Side-chain substitutions in an antibody Fv directed at a DUF3489 domain-containing protein

The target was a bacterial DUF3489 domain-containing protein: MASEKIEVENVNHPGKTNRVDAAKYRAARAAMLKLLPKKAPGMTQHEMMVAMRDALPESLFPGTTTSWWMKTVQLDLEAKGLVVREATKPLRWRKK

The starting Fv, with VH and VL each numbered sequentially, was: VH: EVQLVQSGAEVKKPGESLKISCKGSGYTSTKLWIGWVRQMPGKGLEWMGIIYLDAGIKRYSPSFQGQVTISADKSITTAYLQWSSLKASDTAMYYCARRDFNPDLDYWGQGTLVTVSS VL: DIVMTQTPLSSPVTLGQPASISCRSSQSLLYDDGTHMLSWLQQRPGQPPRLLIYDASNRASGVPDRFSGSGAGTDFTLKISRVEAEDVGVYYCMQYRSALYTFGGGTKVEIK

Predicted structure:
């Protein structure tokens, strides 16, 4: 169970994938989709970092690993068209 | 006008249960966080935990995990702090504080004084 | 836990003179996005805490410009350029670099 891996994409590096822990990815994905608004302009990276840090269970995400998982899930969902980047200053993200 | 209004002061005996509330007004969005802070008499501030009103996602400080329950009713923009069995050491002022997408605690409730004595 | 150490414990100040409060953290408060995740709170006698400074140096809305925050990494300072009678109270630093928020022990500012 904990050894299962899932491939994730990165919108900034088309055609390349990484393999990550599937249980952590699924938990982080579920949390991000609950937190992100559908309406523009969405959340900044800082807002998402703080929100995801508070939303993810300590037992699965010990210490300070949540920012890495936030970025990993964001880039994957953006590559898959489920998350949209808004051209605001600073940049903001929302779900589609 | 944004306000956090907490329930009134409580005088309780050890072993009793208690649920105190923090009701937001002046806004209707549930996409915000409510944190709870304890201040024992003459002491500093202690973080207890936080809840996201919209989805009920919550996180406890380790010192308070299993000691209290944080909950919310998003339909009335209210967060709750609850004890199943109060101890004398629970005597303190309890504050709620609001956080939107920024981590600053920008609005604070007036406090609820809880006194637990035999 | 990130331990927050405030000095001094008490700061008696002559009216109109400056006050300076120090906060030191056991770990860097710099987050991956370049933000120093540190706030200063004011608690006047008998009142709830009030946000003064966020992200180490940004004044909250409605906070007079005699309050300023500075610092980086593990060392942070709150300054009051000219202490007024209404500034009496206890000042706390708070870190939110970690999901486990922690506070300094507080610094009591009083008029001597």

None of these binders was made or assayed, and all structures and binding effects are computed predictions.

(1) In the VL Tyr101Arg variant, binding was predicted to be stronger than in the starting design, the initial reference. The CDR-L3 tyrosine had only grazed target Arg53, whereas arginine formed a salt bridge with target Asp54. This pairing presumably outweighed the cost of placing a positive charge near Arg53. The variant became the reference.

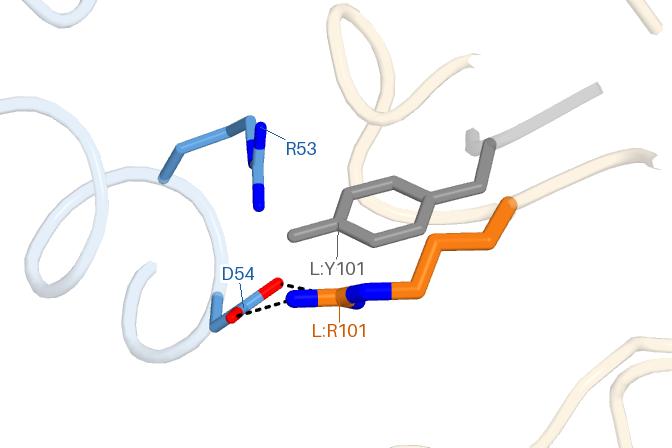
VL Tyr101Arg with target Arg53 and Asp54, showing the old side chain in gray, the new one in orange and target residues in blue. Only one of the repeated predictions is pictured each time, with dashes for its possible hydrogen bonds; a bond that most other predictions lack is treated as absent in the text.

(2) For VH Lys31Leu/VL Asp33Leu/VL Arg101Tyr, the predicted outcome was a much looser binder than the reference. VH Lys31 in CDR-H1 had rested against target Pro37, VL Asp33 in CDR-L1 had hydrogen-bonded to target His46, and VL Arg101 had paired with target Asp54. The uncharged replacements retained faint contact at most, and any of them may have contributed.

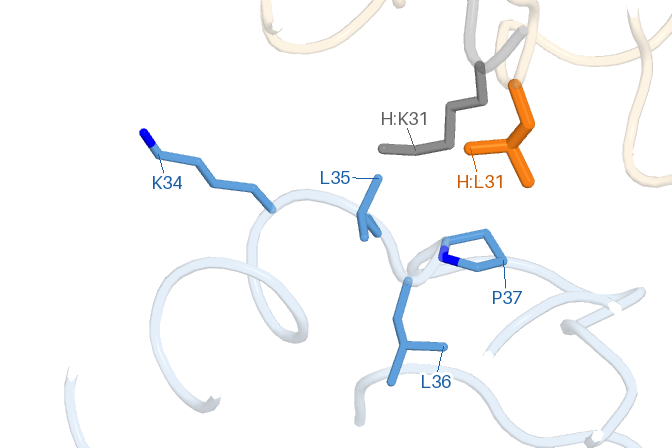
VH Lys31Leu with target Lys34, Leu35, Leu36 and Pro37.

(3) The VL Arg101Ser variant was modelled to associate far less readily than the reference. Short and neutral, serine lost the salt bridge to target Asp54 and made no stable contact. Removing the like charge beside target Arg53 apparently did little to compensate.

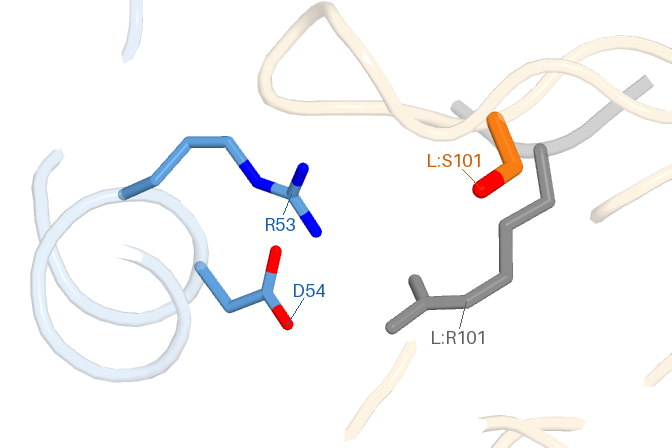
VL Arg101Ser with target Arg53 and Asp54.

(4) In the VH Lys31Ile/VL Ala99Thr variant, computed binding was weaker than in the reference. Isoleucine only brushed target Leu35, Pro37 and Met43, while threonine in CDR-L3 lay against target Arg53 as alanine had. The branched isoleucine may have fitted Pro37 less well than the flexible lysine, although the edits were not separated.

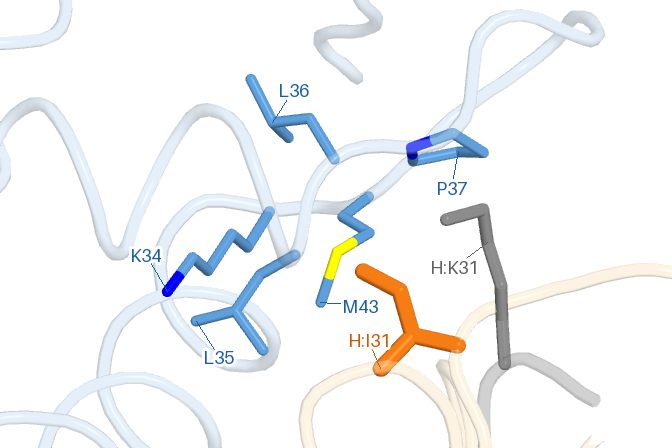
VH Lys31Ile with target Lys34, Leu35, Pro37 and Met43.

(5) For VH Asn102Thr, the prediction was a binder about on par with the reference, which was retained. Both small polar residues at this CDR-H3 position merely skirted target His46, suggesting that neither contributed much.

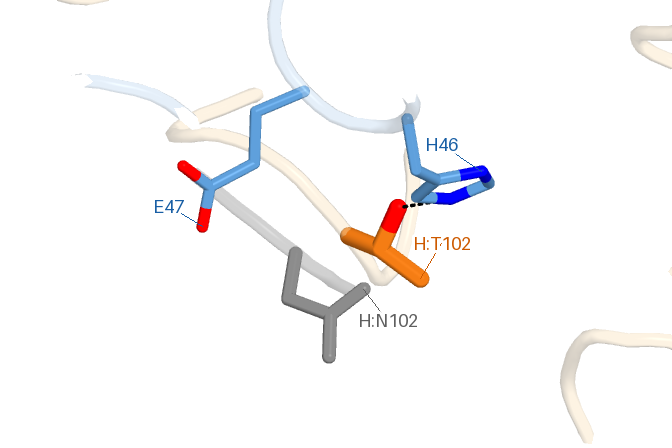
VH Asn102Thr with target His46 and Glu47.

(6) The VH Lys31Tyr/VH Arg59Tyr variant was expected to associate less readily than the reference. VH Arg59 in CDR-H2 had hydrogen-bonded to the backbone of target Arg53 and Leu56 and formed a salt bridge with target Glu58. Its replacement offered only a glancing contact with target Asp54. Because VH Tyr31 kept the contact with target Pro37 and added Met43, losing the arginine was the likelier cause.

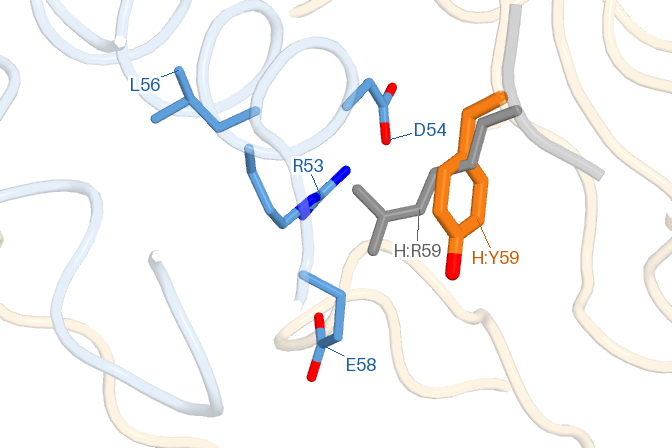
VH Arg59Tyr with target Arg53, Asp54, Leu56 and Glu58.

(7) In the VL Ser98Thr variant, predicted binding was about as strong as in the reference. This CDR-L3 residue remained at the fringe of target Arg53, where an extra methyl group seemingly mattered little. The edit was not kept.

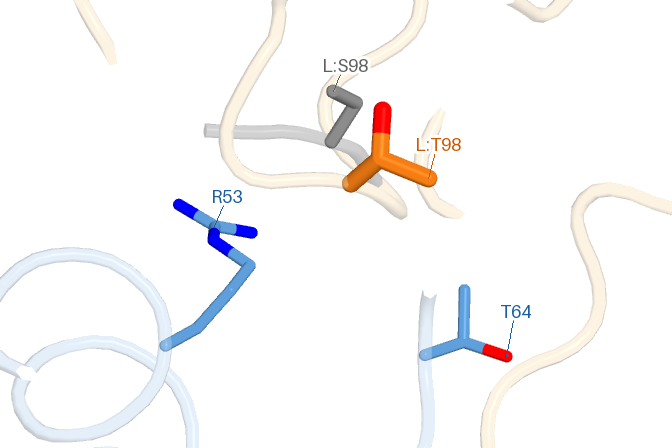
VL Ser98Thr with target Arg53 and Thr64.

(8) For VH Arg59Tyr/VL Ala99Thr, the computed outcome was a far looser binder than the reference. Tyrosine again forfeited the backbone hydrogen bonds and the salt bridge to target Glu58. VL Thr99 reached target Asp54 as well as Arg53, but this packing appeared a poor substitute for the polar network.

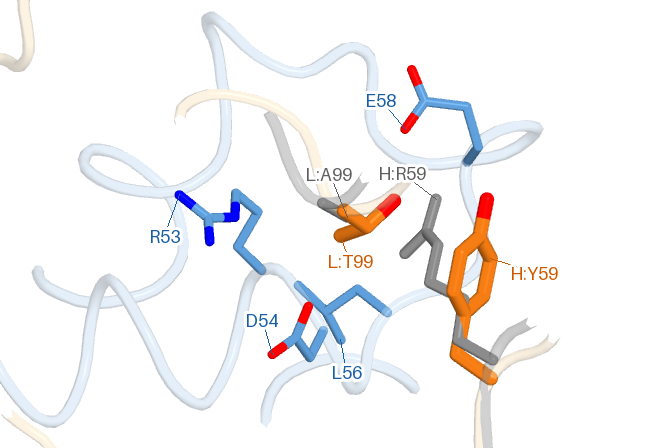
VH Arg59Tyr/VL Ala99Thr with target Arg53, Asp54, Leu56 and Glu58.

(9) The VH Phe101Leu/VL Tyr31Phe/VL Arg97Tyr variant was predicted to associate more readily than the reference. Leucine in CDR-H3 preserved the packing against target Met43 and Glu47, and phenylalanine in CDR-L1 met target His46 in addition to Met49. In CDR-L3, VL Tyr97 gave up arginine's contact with target Thr64 and took over a backbone hydrogen bond to target Arg53 from VL Tyr96. VL Asp32 also gained a salt bridge with target Lys71. No single edit could be credited, and all three entered the reference.

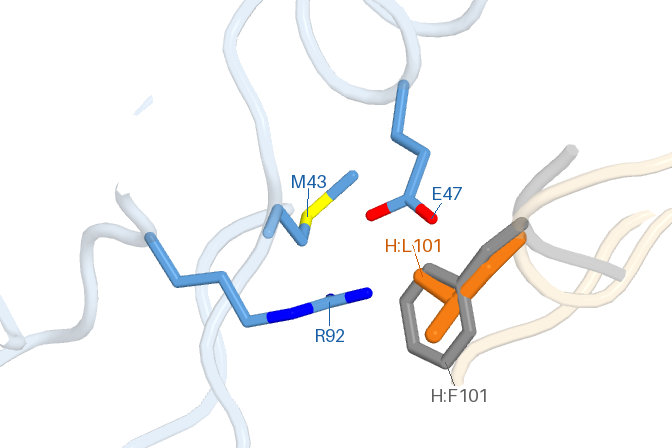
VH Phe101Leu with target Met43, Glu47 and Arg92.

(10) In the VH Tyr52Asn/VH Arg59His variant, modelled binding was much weaker than in the reference. VH Tyr52 in CDR-H2 had lain against target Leu35 and hydrogen-bonded to the backbone of target Lys34, but asparagine did neither. Histidine touched target Asp54 yet lost the links to target Arg53 and Glu58, probably because it is shorter than arginine and largely neutral.

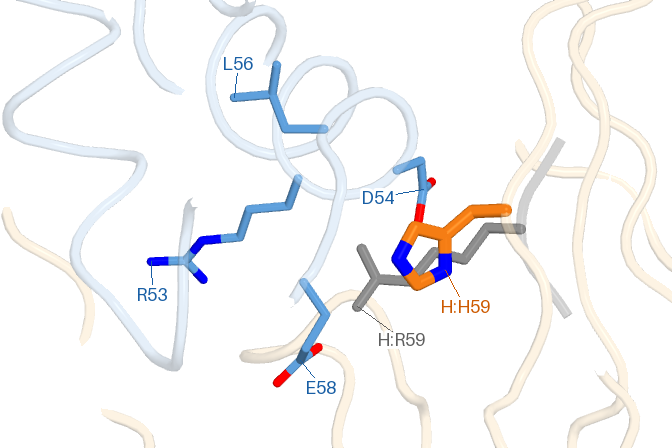
VH Arg59His with target Arg53, Asp54, Leu56 and Glu58.

(11) For VH Arg59Lys/VH Arg99Met, the prediction was a looser binder than the reference. Lysine hydrogen-bonded to the backbone of target Arg53 and Leu56 but missed Glu58, suggesting that charge alone did not reproduce arginine's geometry. In CDR-H3, methionine lost both the packing against target Val50 and the salt bridge with target Asp54.

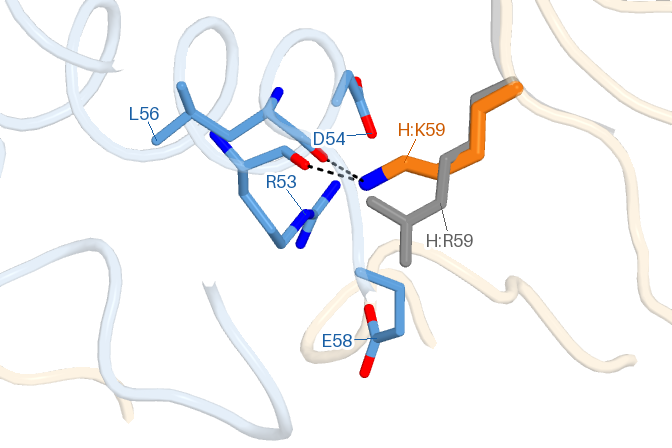
VH Arg59Lys with target Arg53, Asp54, Leu56 and Glu58.

(12) The VH Ile50Arg/VH Tyr52Asp/VL Tyr97Ala variant was computed to associate less readily than the reference. Arginine in CDR-H2 added a hydrogen bond to the backbone of target Asp54, and alanine kept the backbone bond to target Arg53. However, aspartate scarcely reached target Leu35, and VH Trp33 lost contact with target Leu35 and Ala51. Poorer coverage of this nonpolar patch was a plausible cause.

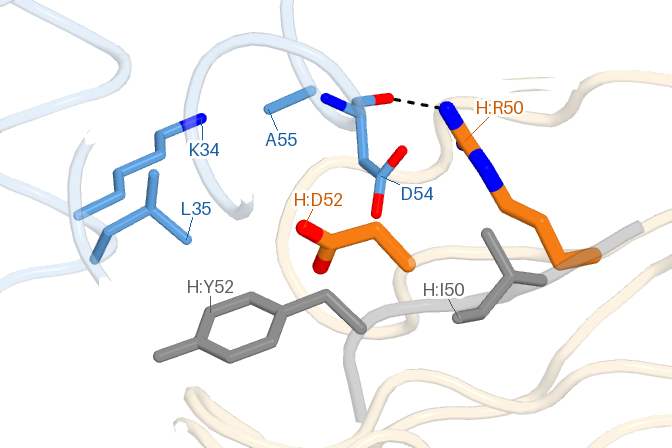
VH Ile50Arg/VH Tyr52Asp with target Lys34, Leu35, Asp54 and Ala55.

(13) In the VH Ile50Leu/VH Asp54Glu/VH Leu101Ile variant, predicted binding roughly matched the reference, which stood. VH Leu50 still met target Asp54, and VH Ile101 still met target Met43 and Glu47, suggesting tolerance of either branching pattern. The glutamate in CDR-H2 lost only a marginal contact with target Lys34.

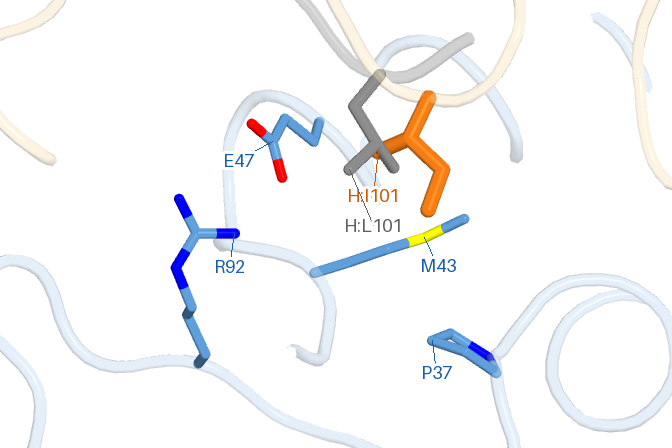
VH Leu101Ile with target Pro37, Met43, Glu47 and Arg92.

(14) For VH Lys31Asn/VH Arg99Tyr/VL Asp33Tyr, the expected outcome was a looser binder than the reference. Asparagine lost lysine's hydrogen bond to the backbone of target Lys34, and VH Tyr99 engaged neither target Val50 nor Asp54. VL Tyr33 exchanged a hydrogen bond to target His46 for one to Gln45 and leaned on target Met49, apparently without offsetting these losses.

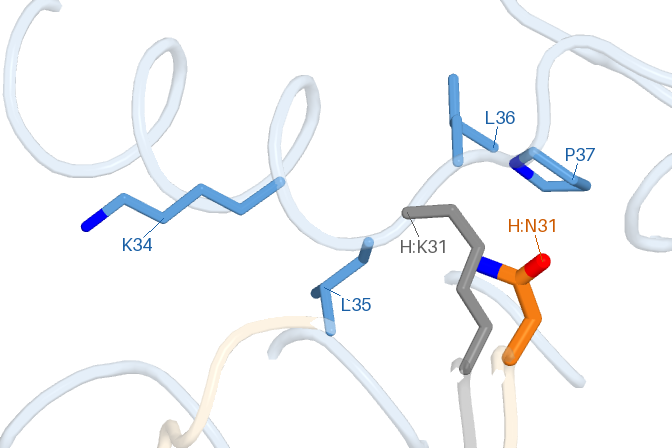
VH Lys31Asn with target Lys34, Leu35, Leu36 and Pro37.

(15) The VH Trp33Met/VH Tyr52Trp/VL Thr35Ser variant was modelled to associate far less readily than the reference. VH Trp33 in CDR-H1 had spanned target Leu35, Ala51, Asp54 and Ala55, whereas the narrower methionine reached only Asp54 and Ala55. VH Trp52 packed more widely than tyrosine but lacked its hydrogen bond to the backbone of target Lys34. Serine in CDR-L1 preserved the hydrogen bond to target His46, so the VH edits seemed more likely responsible.

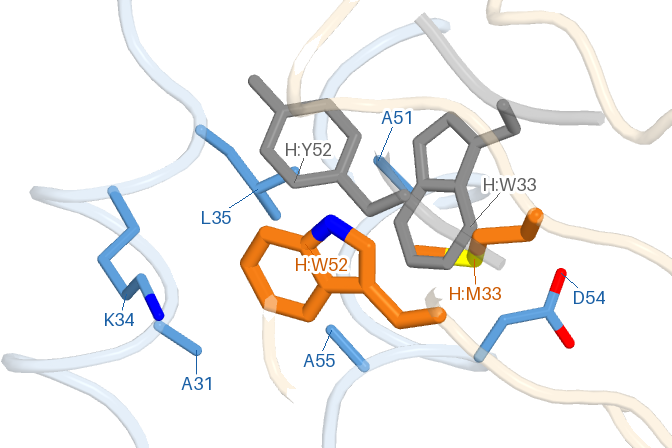
VH Trp33Met/VH Tyr52Trp with target Lys34, Leu35, Ala51, Asp54 and Ala55.

(16) In the VH Lys31Gln/VL Phe31Tyr variant, computed binding was weaker than in the reference. Glutamine hydrogen-bonded to the backbone of target Leu35 instead of Lys34 and no longer rested on target Pro37. With its hydroxyl restored, the VL ring kept target Met49 but lost His46. Either loss of packing could have been responsible.

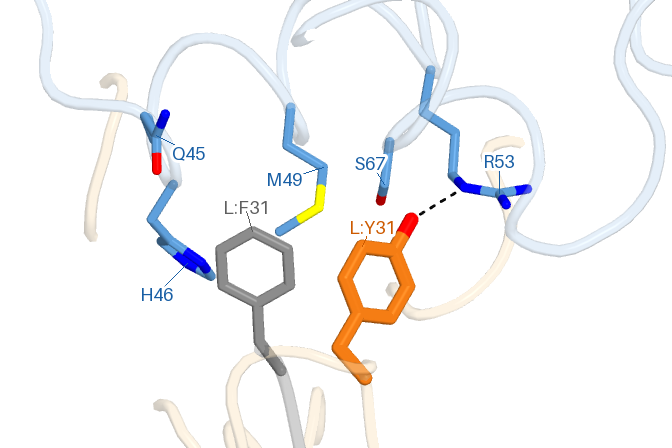
VL Phe31Tyr with target Gln45, His46, Met49, Arg53 and Ser67.

(17) For VL Thr35Ile/VL Tyr96His, the predicted outcome was a tighter binder than the reference. Isoleucine replaced a hydrogen bond to target His46 with nonpolar contact, and nearby VL Asp33 settled against target His46 and Met49. In CDR-L3, VL His96 made a backbone hydrogen bond to target Arg53, while VL Tyr97 lost its own and met target Thr64. Closer packing around His46 may have helped, though neither edit was isolated. Both were kept.

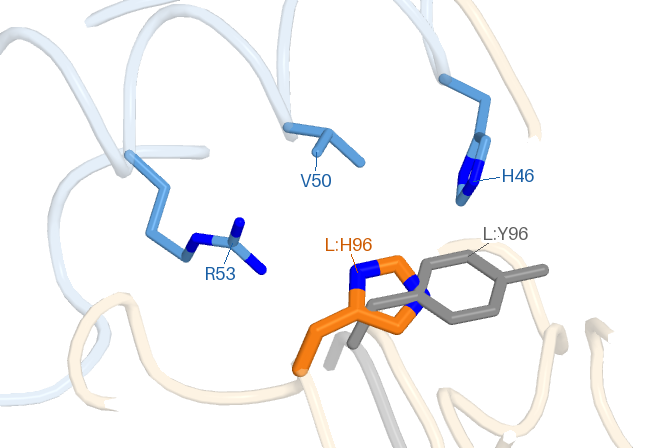
VL Tyr96His with target His46, Val50 and Arg53.

The best design was therefore VH Phe101Leu/VL Tyr31Phe/VL Thr35Ile/VL Tyr96His/VL Arg97Tyr/VL Tyr101Arg, predicted to bind far more strongly than the starting Fv: VH: EVQLVQSGAEVKKPGESLKISCKGSGYTSTKLWIGWVRQMPGKGLEWMGIIYLDAGIKRYSPSFQGQVTISADKSITTAYLQWSSLKASDTAMYYCARRDLNPDLDYWGQGTLVTVSS VL: DIVMTQTPLSSPVTLGQPASISCRSSQSLLFDDGIHMLSWLQQRPGQPPRLLIYDASNRASGVPDRFSGSGAGTDFTLKISRVEAEDVGVYYCMQHYSALRTFGGGTKVEIK

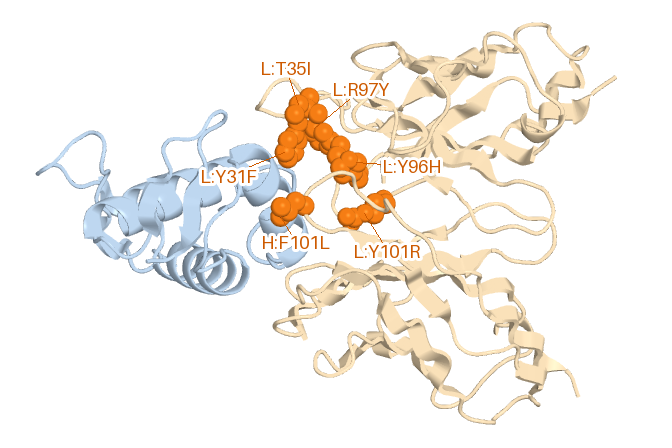
The final complex, with the target in pale blue, the binder in pale orange and side chains that differ from the start as orange spheres.

Overall, the predictions favored arginines facing the target segment from Val50 to Glu58. The clearest case was VL Arg101, which paired with target Asp54 and outperformed tyrosine and serine in single edits. VH Arg59 engaged target Glu58 and the nearby backbone, and VH Arg99 lay against target Val50, although its salt bridge was absent from the final model. Every variant replacing either VH arginine fared worse, always alongside other edits.

Around these charges, the predictions favored tryptophan at VH 33 and tyrosine at VH 52 over target Leu35, lysine at VH 31 beside target Pro37, and a hydrophobic residue such as leucine or isoleucine at VH 101 against target Met43. Target His46 and Met49 were best served by the combination of VL Phe31, the hydrogen-bonding VL Asp33 and VL Ile35. These preferences also rested on combined edits. Conservative changes at the peripheral VH 102 and VL 98 offered no clear predicted gain. The changes to avoid, on these predictions, were replacing the interface arginines, shrinking the aromatics at VH 33 and VH 52, and giving up salt bridges to target Asp54 or Glu58 for modest packing.